# Mutating a minibinder against CysE2

The target is bacterial CysE2.

Target sequence: MGLVFLYRLSNFLYKKKIPVIPKIIQTVIRVIYACYLPYSAEIGPKTVFLHGGLGVVIHEHAKIGANCVIMPNVTIGGTRKKKRVPVIGDNVKIGTGAKIIGGIDVGSGVVIAANSVVIKDLPDRTLVAGVPAQIKKVGIDFNCY

Starting binder sequence: SNNPVGPDGGLSELQKMEFAIIDYILDFYLRKVKKGNKKNRRILKRLLKEAEEAKANPALVDDYFDHFFAIMTQPDPEMDDLFMDLEKEIMQ

Co-folded model of the target and the binder:
Amino acid sequence: MGLVFLYRLSNFLYKKKIPVIPKIIQTVIRVIYACYLPYSAEIGPKTVFLHGGLGVVIHEHAKIGANCVIMPNVTIGGTRKKKRVPVIGDNVKIGTGAKIIGGIDVGSGVVIAANSVVIKDLPDRTLVAGVPAQIKKVGIDFNCY
Amino acid sequence: SNNPVGPDGGLSELQKMEFAIIDYILDFYLRKVKKGNKKNRRILKRLLKEAEEAKANPALVDDYFDHFFAIMTQPDPEMDDLFMDLEKEIMQ
Repeated sequence: MGLVFLYRLSNFLYKKKIPVIPKIIQTVIRVIYACYLPYSAEIGPKTVFLHGGLGVVIHEHAKIGANCVIMPNVTIGGTRKKKRVPVIGDNVKIGTGAKIIGGIDVGSGVVIAANSVVIKDLPDRTLVAGVPAQIKKVGIDFNCY
Repeated sequence: SNNPVGPDGGLSELQKMEFAIIDYILDFYLRKVKKGNKKNRRILKRLLKEAEEAKANPALVDDYFDHFFAIMTQPDPEMDDLFMDLEKEIMQ
């Protein structure tokens, strides 16, 4: 069973208020893919997890838009002190090992370089890199990356 | 994996299992939805037709799965009521 199919099945069952099976599927995902992808996360269509989502950790309330590309070892997480969690737009590429932390809004058409630590909101169509991540380019075409 | 796509691009074994789940869900609803509910029956029959098209053309498979789950997740009183029975059937 593919990672995204299992997630979509788990989210579907969760949204239809099935109480147990979504958690079983989430556990199967964790064991087979070494990926923490909760059934309650919101992930838009055509978003893909490359390399089977290896080492990816997604917050249970995270929102990720359509047509995103998520590389291995990406973390999308909240902080203990704040209820808000990351909200990620459409057409976002997230490089290997990047950390997107806190109640921040990542715009659409954004490219996040490998191993960046994103702790601030990012405008649409930006390239960011570093620890903490800084905007390196604006007005980008994410299809070129 | 150097994904062993069949020589002519047929469904992988994983994709066959995924469609078995899809077909089971669609068959469950088509057996249970009231014949007078033409909207829900039309949607289910269309999803079934589109599943067969994707089986014949594996390039369509990922888009079909996104489409299937997007439609099936939409709130609908009849489909939502019937869904409680789906867990019972699966667990038996």

All structures and effects described here are a model's predictions, plausible but untested by experiment.

## Binder helices 1 and 4

Does changing binder Leu14 to Thr, where helix 1 rests against the target's Met1, compromise binding? No, predicted binding is about the same, so the starting design remains the incumbent, the best so far and the basis for the next step. Thr14 also touches Met1, suggesting that a smaller, more polar residue suffices.

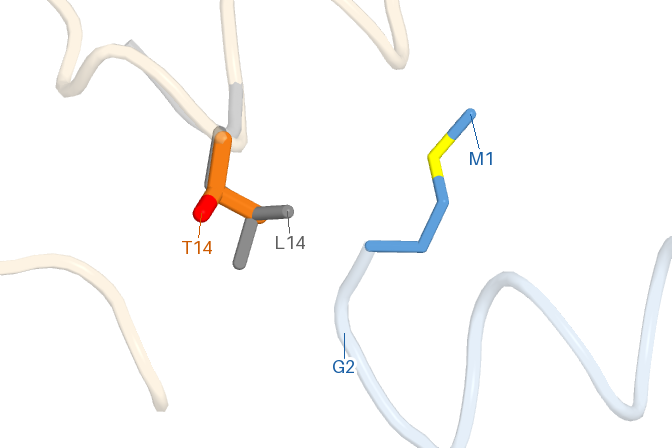
Leu14 to Thr, with the old side chain gray, the new one orange, and target Met1 and Gly2 blue. These views use one predicted model apiece and draw its polar contacts as dashes; a bond that most other predictions lack is treated as absent in the text.

What is the impact of binder Phe83 to Glu, which replaces a helix 4 ring lying against target Phe12, Leu13, Lys16 and Ile18? Predicted binding strength increases greatly, and this becomes the incumbent. Glu83 touches target Lys17. Binder Ile25 and Tyr29 now reach target Phe12, and binder Leu86 meets target Ile18, although binder Gln74 loses its backbone hydrogen bond to target Lys16. The bulky ring may have kept the surrounding surfaces from settling together.

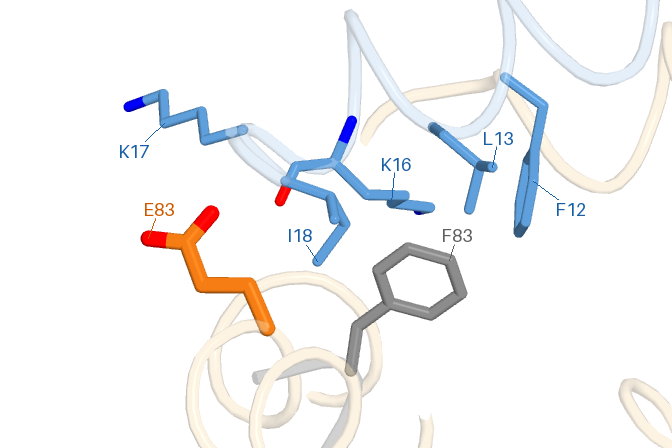
Phe83 to Glu, with target Phe12, Leu13, Lys16, Lys17 and Ile18.

## Around target Phe5 and Phe12

Is binder Thr73 to Arg, where helix 3 meets target Phe12 and Lys15, tolerated without loss of affinity? No, expected affinity falls sharply, and Thr73 stays. The binder can no longer be placed reliably, so its new contacts are unknown. A long, positive side chain may be both crowded here and repelled by Lys15.

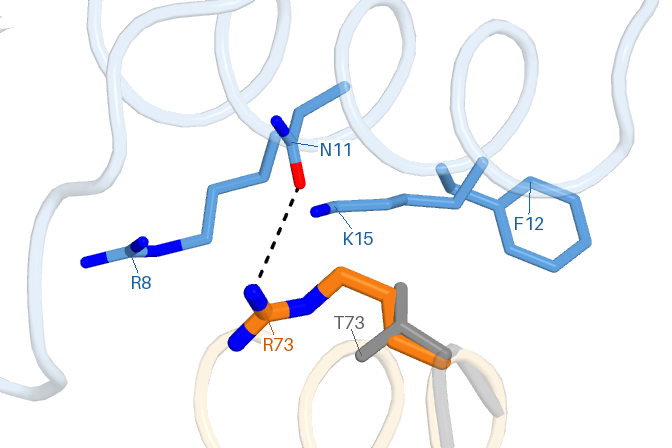
Thr73 to Arg, with target Arg8, Asn11, Phe12 and Lys15.

Does binder Phe65 to Trp, at a helix 3 contact with target Phe5, compromise binding? Yes, modelled binding suffers severely, and the mutation is dropped. No trustworthy arrangement of the complex emerges. Perhaps tryptophan's double ring is too large for the space beside Phe5.

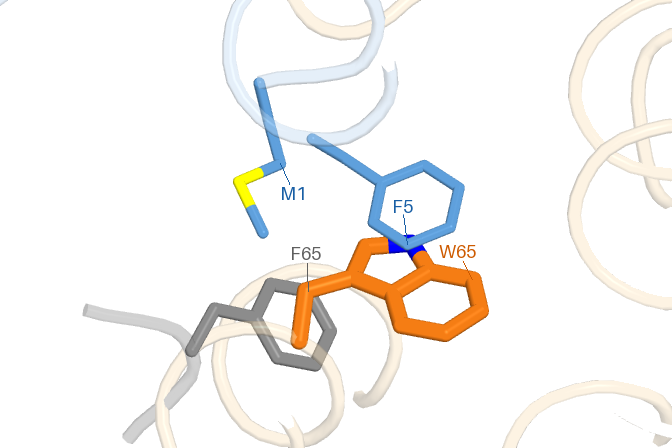
Phe65 to Trp, with target Met1 and Phe5.

How does binder Tyr29 to Lys, which replaces a helix 1 ring touching target Phe12, affect binding strength? Computed strength decreases, so Tyr29 stays. Lys29 only grazes Phe12, and the binder shifts. Its Asp63 gains a salt bridge to target Lys46, among other new contacts, but its Ile21, Ile25 and Asp66 part from target Leu9, Phe12 and Pro45, respectively. A flexible, charged chain probably covers Phe12 less well than a ring.

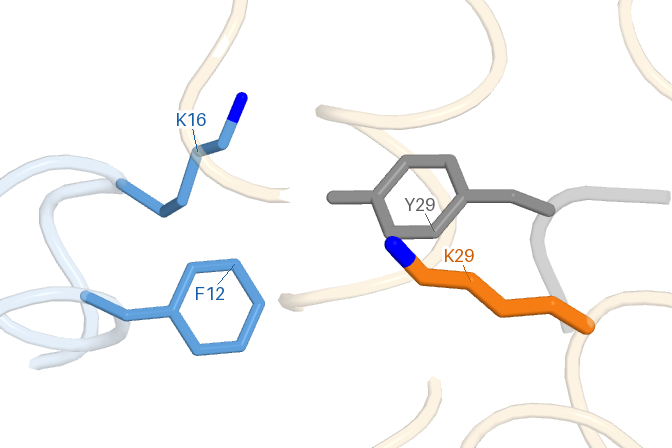
Tyr29 to Lys, with target Phe12 and Lys16.

## Beside target Lys16 to Ile18

Is binder Glu83 to Ala, which removes the acid touching target Lys17, tolerated without loss of affinity? Yes, predicted affinity even improves, and Ala83 joins the incumbent. It nestles against target Lys16 and Ile18. Hydrogen bonds return from binder Glu18 to target Gly2 and from binder Gln74 to target Lys16, and binder Met84 reaches Ile18, while helix 1 gives up contacts with target Leu9 and Phe12. Since alanine beats glutamate, which beats phenylalanine, small size seems to matter more here than charge.

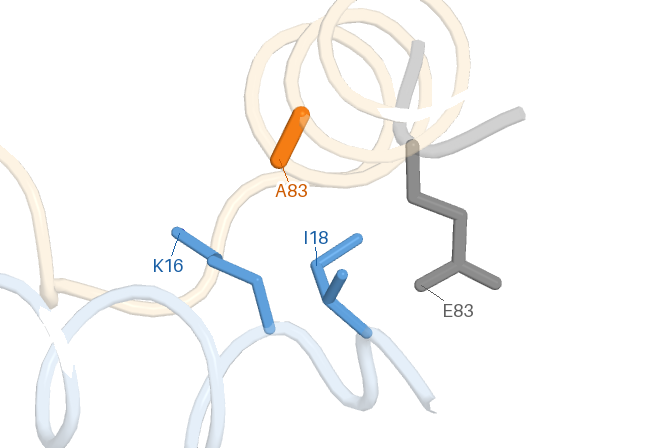
Glu83 to Ala, with target Lys16 and Ile18 and the old binder laid onto the new pose.

## The target's amino terminus

Does binder Ile22 to Val, which trims a helix 1 contact with target Phe5, compromise binding? No, binding is predicted to be intact but no stronger, so the incumbent stands. Val22 still reaches Phe5, apparently without needing the extra carbon.

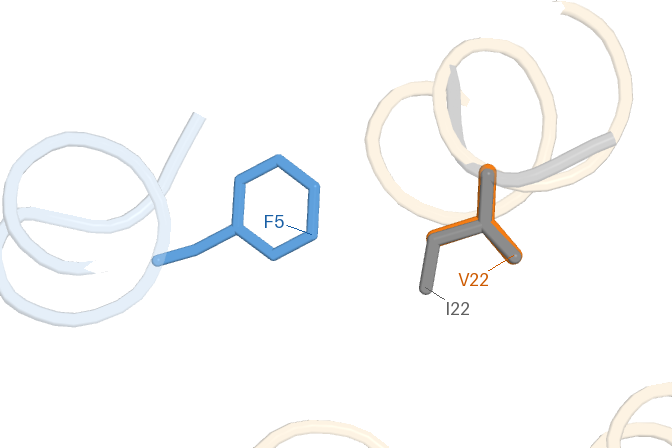
Ile22 to Val, with target Phe5.

What is the impact of binder Phe65 to Asp, which swaps the ring against target Phe5 for a short acid? Expected binding strength decreases, and Phe65 stays. Asp65 still touches Phe5, but a charge beside a nonpolar ring is probably costly. Together with the tryptophan step, this suggests that both size and hydrophobicity matter here.

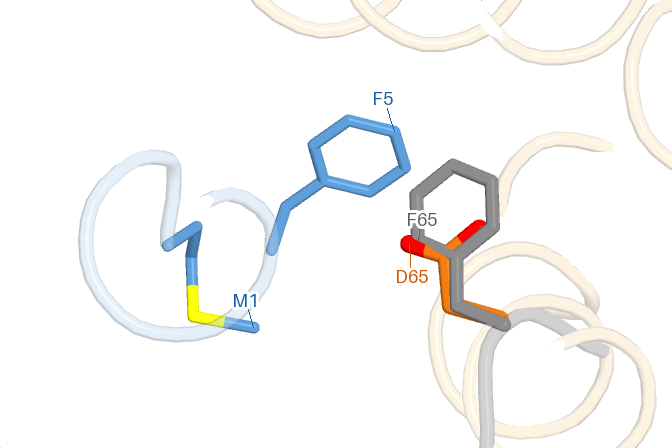
Phe65 to Asp, with target Met1 and Phe5.

Is binder Glu18 to Leu tolerated, given that this helix 1 glutamate touches target Met1 and Phe5 and hydrogen-bonds to the backbone of Gly2? No, modelled affinity drops, and Glu18 stays. Leu18 keeps the Met1 and Phe5 contacts, but its side chain cannot form the hydrogen bond, which likely explains the loss.

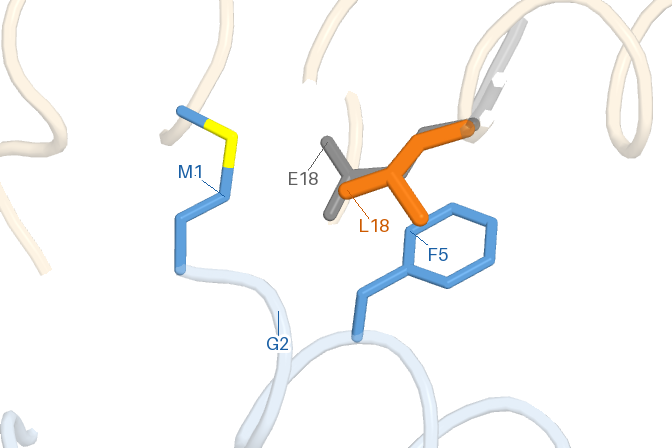
Glu18 to Leu, with target Met1, Gly2 and Phe5.

Does binder Glu18 to Asn, at the same contacts with target Met1, Gly2 and Phe5, compromise binding? Yes, predicted binding weakens, and the incumbent stands. Asn18 touches only Phe5. Polarity alone seems insufficient, as the shorter side chain apparently cannot reach the Gly2 backbone.

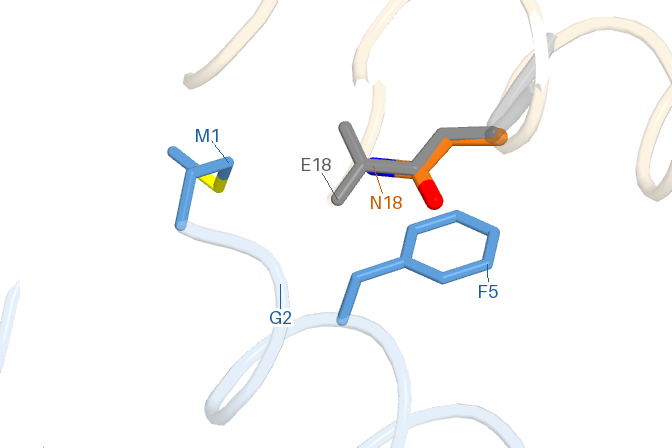
Glu18 to Asn, with target Met1, Gly2 and Phe5.

How does binder Leu14 to Met affect binding strength, now that the leucine lies against target Gly2? Computed strength is essentially unaffected, and Leu14 stays. Met14 touches target Met1 instead. With threonine also accepted, this position appears permissive.

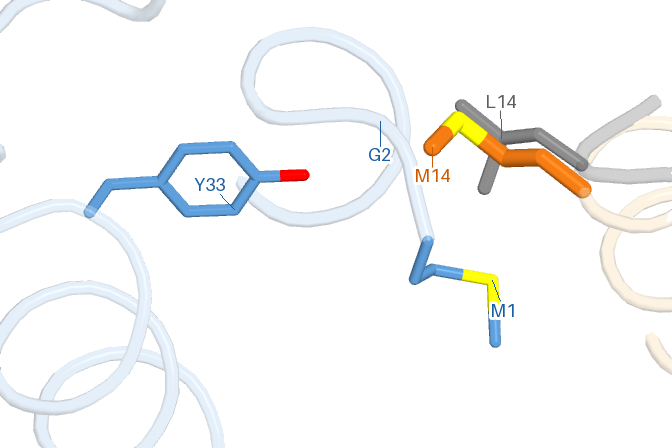
Leu14 to Met, with target Met1, Gly2 and Tyr33.

## Binder helix 4 and target Ile18 to Ile21

Is binder Asp85 to Glu, at a helix 4 position with no lasting target contact, tolerated without loss of affinity? Yes, expected affinity is about unchanged, and Asp85 is kept. Glu85 finds no steady partner either, which probably explains why exchanging the acids matters little.

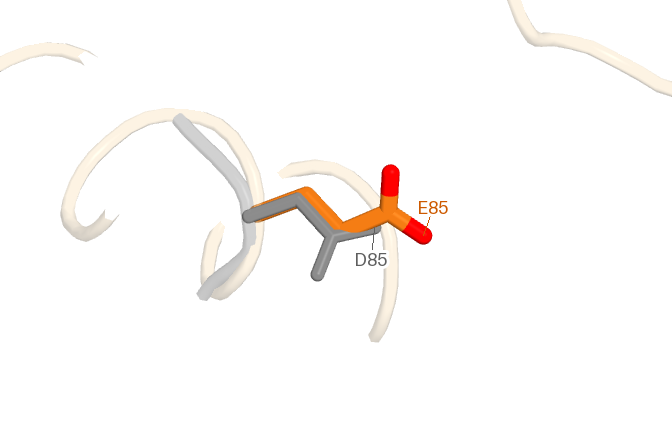
Asp85 to Glu, with no target residue near enough to draw.

Does binder Glu87 to Tyr compromise binding, given that the glutamate touches target Ile18, Pro19 and Ile21 and hydrogen-bonds to the backbone of Val20 and Ile21? It doesn't; predicted binding strengthens, and Tyr87 joins the incumbent. The ring lies against Ile18, Pro19 and Ile21, while the hydrogen bonds disappear and binder Ile90 leaves target Ile21. Covering this nonpolar patch with a broad ring seems to outweigh those losses.

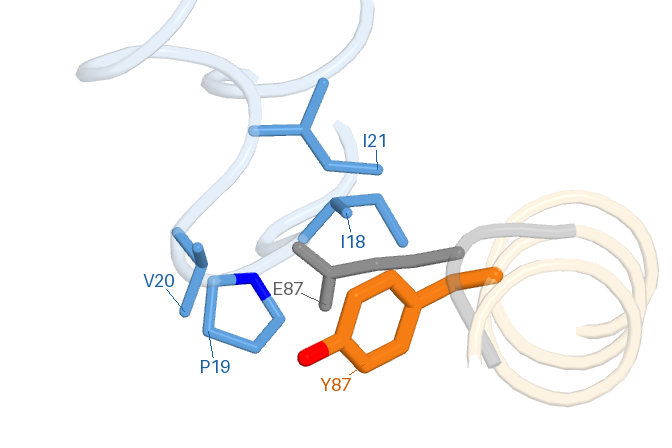
Glu87 to Tyr, with target Ile18, Pro19, Val20 and Ile21.

## The target helix from Phe5 to Lys16

What is the impact of binder Met72 to Gln, where the helix 3 methionine touches target Phe12 and its backbone hydrogen-bonds to target Lys16? Modelled binding strength decreases steeply, so Met72 stays. Gln72 keeps both interactions, so contacts alone don't explain the result. Burying a polar amide against Phe12 may be costly.

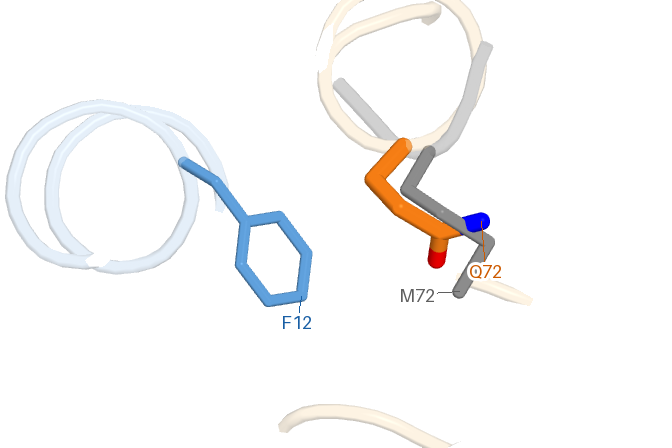
Met72 to Gln, with target Phe12.

Is binder Met72 to Tyr, at those same contacts with target Phe12 and Lys16, tolerated without loss of affinity? No, predicted affinity falls, though less than with glutamine, and the incumbent stands. Both contacts again persist, leaving the cause uncertain. Tyrosine may supply some nonpolar surface yet fit less well than flexible methionine.

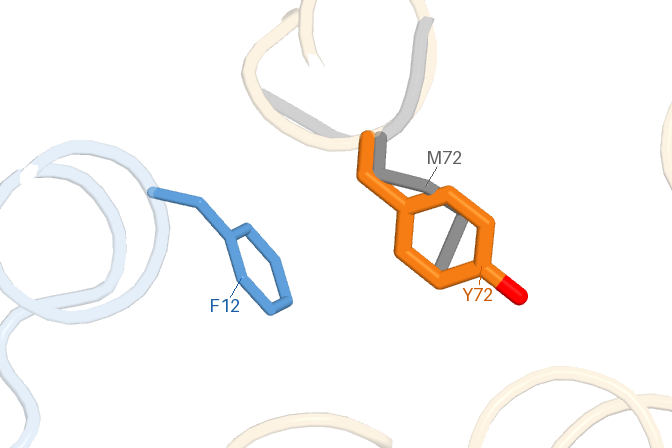
Met72 to Tyr, with target Phe12.

Does binder Ile21 to Met, where helix 1 leans on target Phe5, compromise binding? No, computed binding holds about level, and Ile21 is kept. Met21 retains Phe5 and adds target Met1, suggesting that either hydrophobic residue serves and that the added contact is worth little.

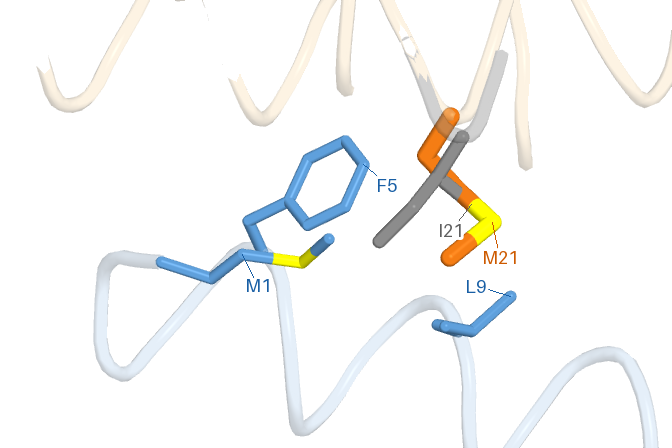
Binder Ile21 to Met, with target Met1, Phe5 and Leu9.

How does binder Ile22 to Val, again beside target Phe5, affect binding strength now that the incumbent carries Tyr87? Predicted strength is much the same, and Ile22 stays. Val22 keeps the Phe5 contact, so the extra carbon again looks dispensable.

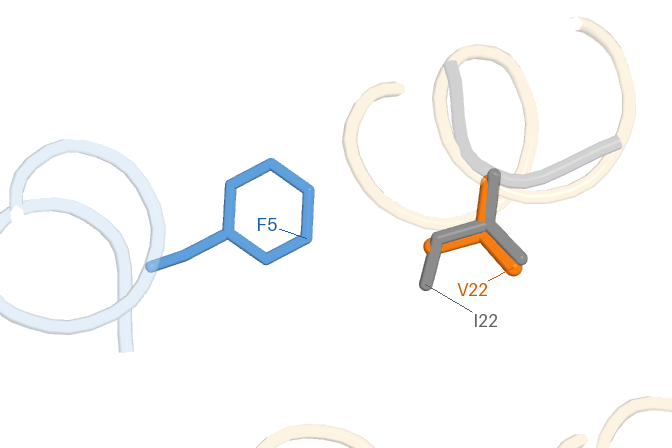
Ile22 to Val, with target Phe5.

## The whole interface

The best design carries Phe83 to Ala and Glu87 to Tyr. It is predicted to bind far better than the start, with a confidently modelled interface.

Final binder sequence: SNNPVGPDGGLSELQKMEFAIIDYILDFYLRKVKKGNKKNRRILKRLLKEAEEAKANPALVDDYFDHFFAIMTQPDPEMDDLAMDLYKEIMQ

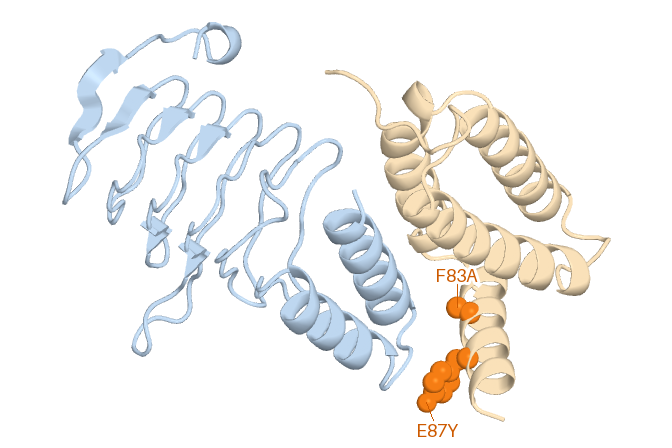
The final complex, with the target pale blue, the binder pale orange, and side chains that differ from the start as orange spheres.

What does CysE2 want from a binder? The predictions favor well-fitted nonpolar side chains over its Phe5 and Phe12. Binder Phe65 and Met72 beat every replacement tried, whereas binder positions 21 and 22 accept similar hydrophobic residues. Binder Phe69 spans both target rings, though no step tests it. On binder helix 4, the preference is for a small residue at 83 and an aromatic ring at 87, facing target Ile18, Pro19 and Ile21.

Among polar contacts, the predictions favor binder Glu18, which reaches the backbone of target Gly2. Salt bridges from binder Asp66 to target Arg8 and from binder Asp80 to target Lys16 are present but likewise untested. Binder positions 14 and 85 allow some freedom. The changes to avoid in the binder, by these predictions, are extra bulk or an acid at 65, glutamine or tyrosine at 72, arginine at 73, lysine at 29, phenylalanine at 83, and losing the hydrogen bond at 18.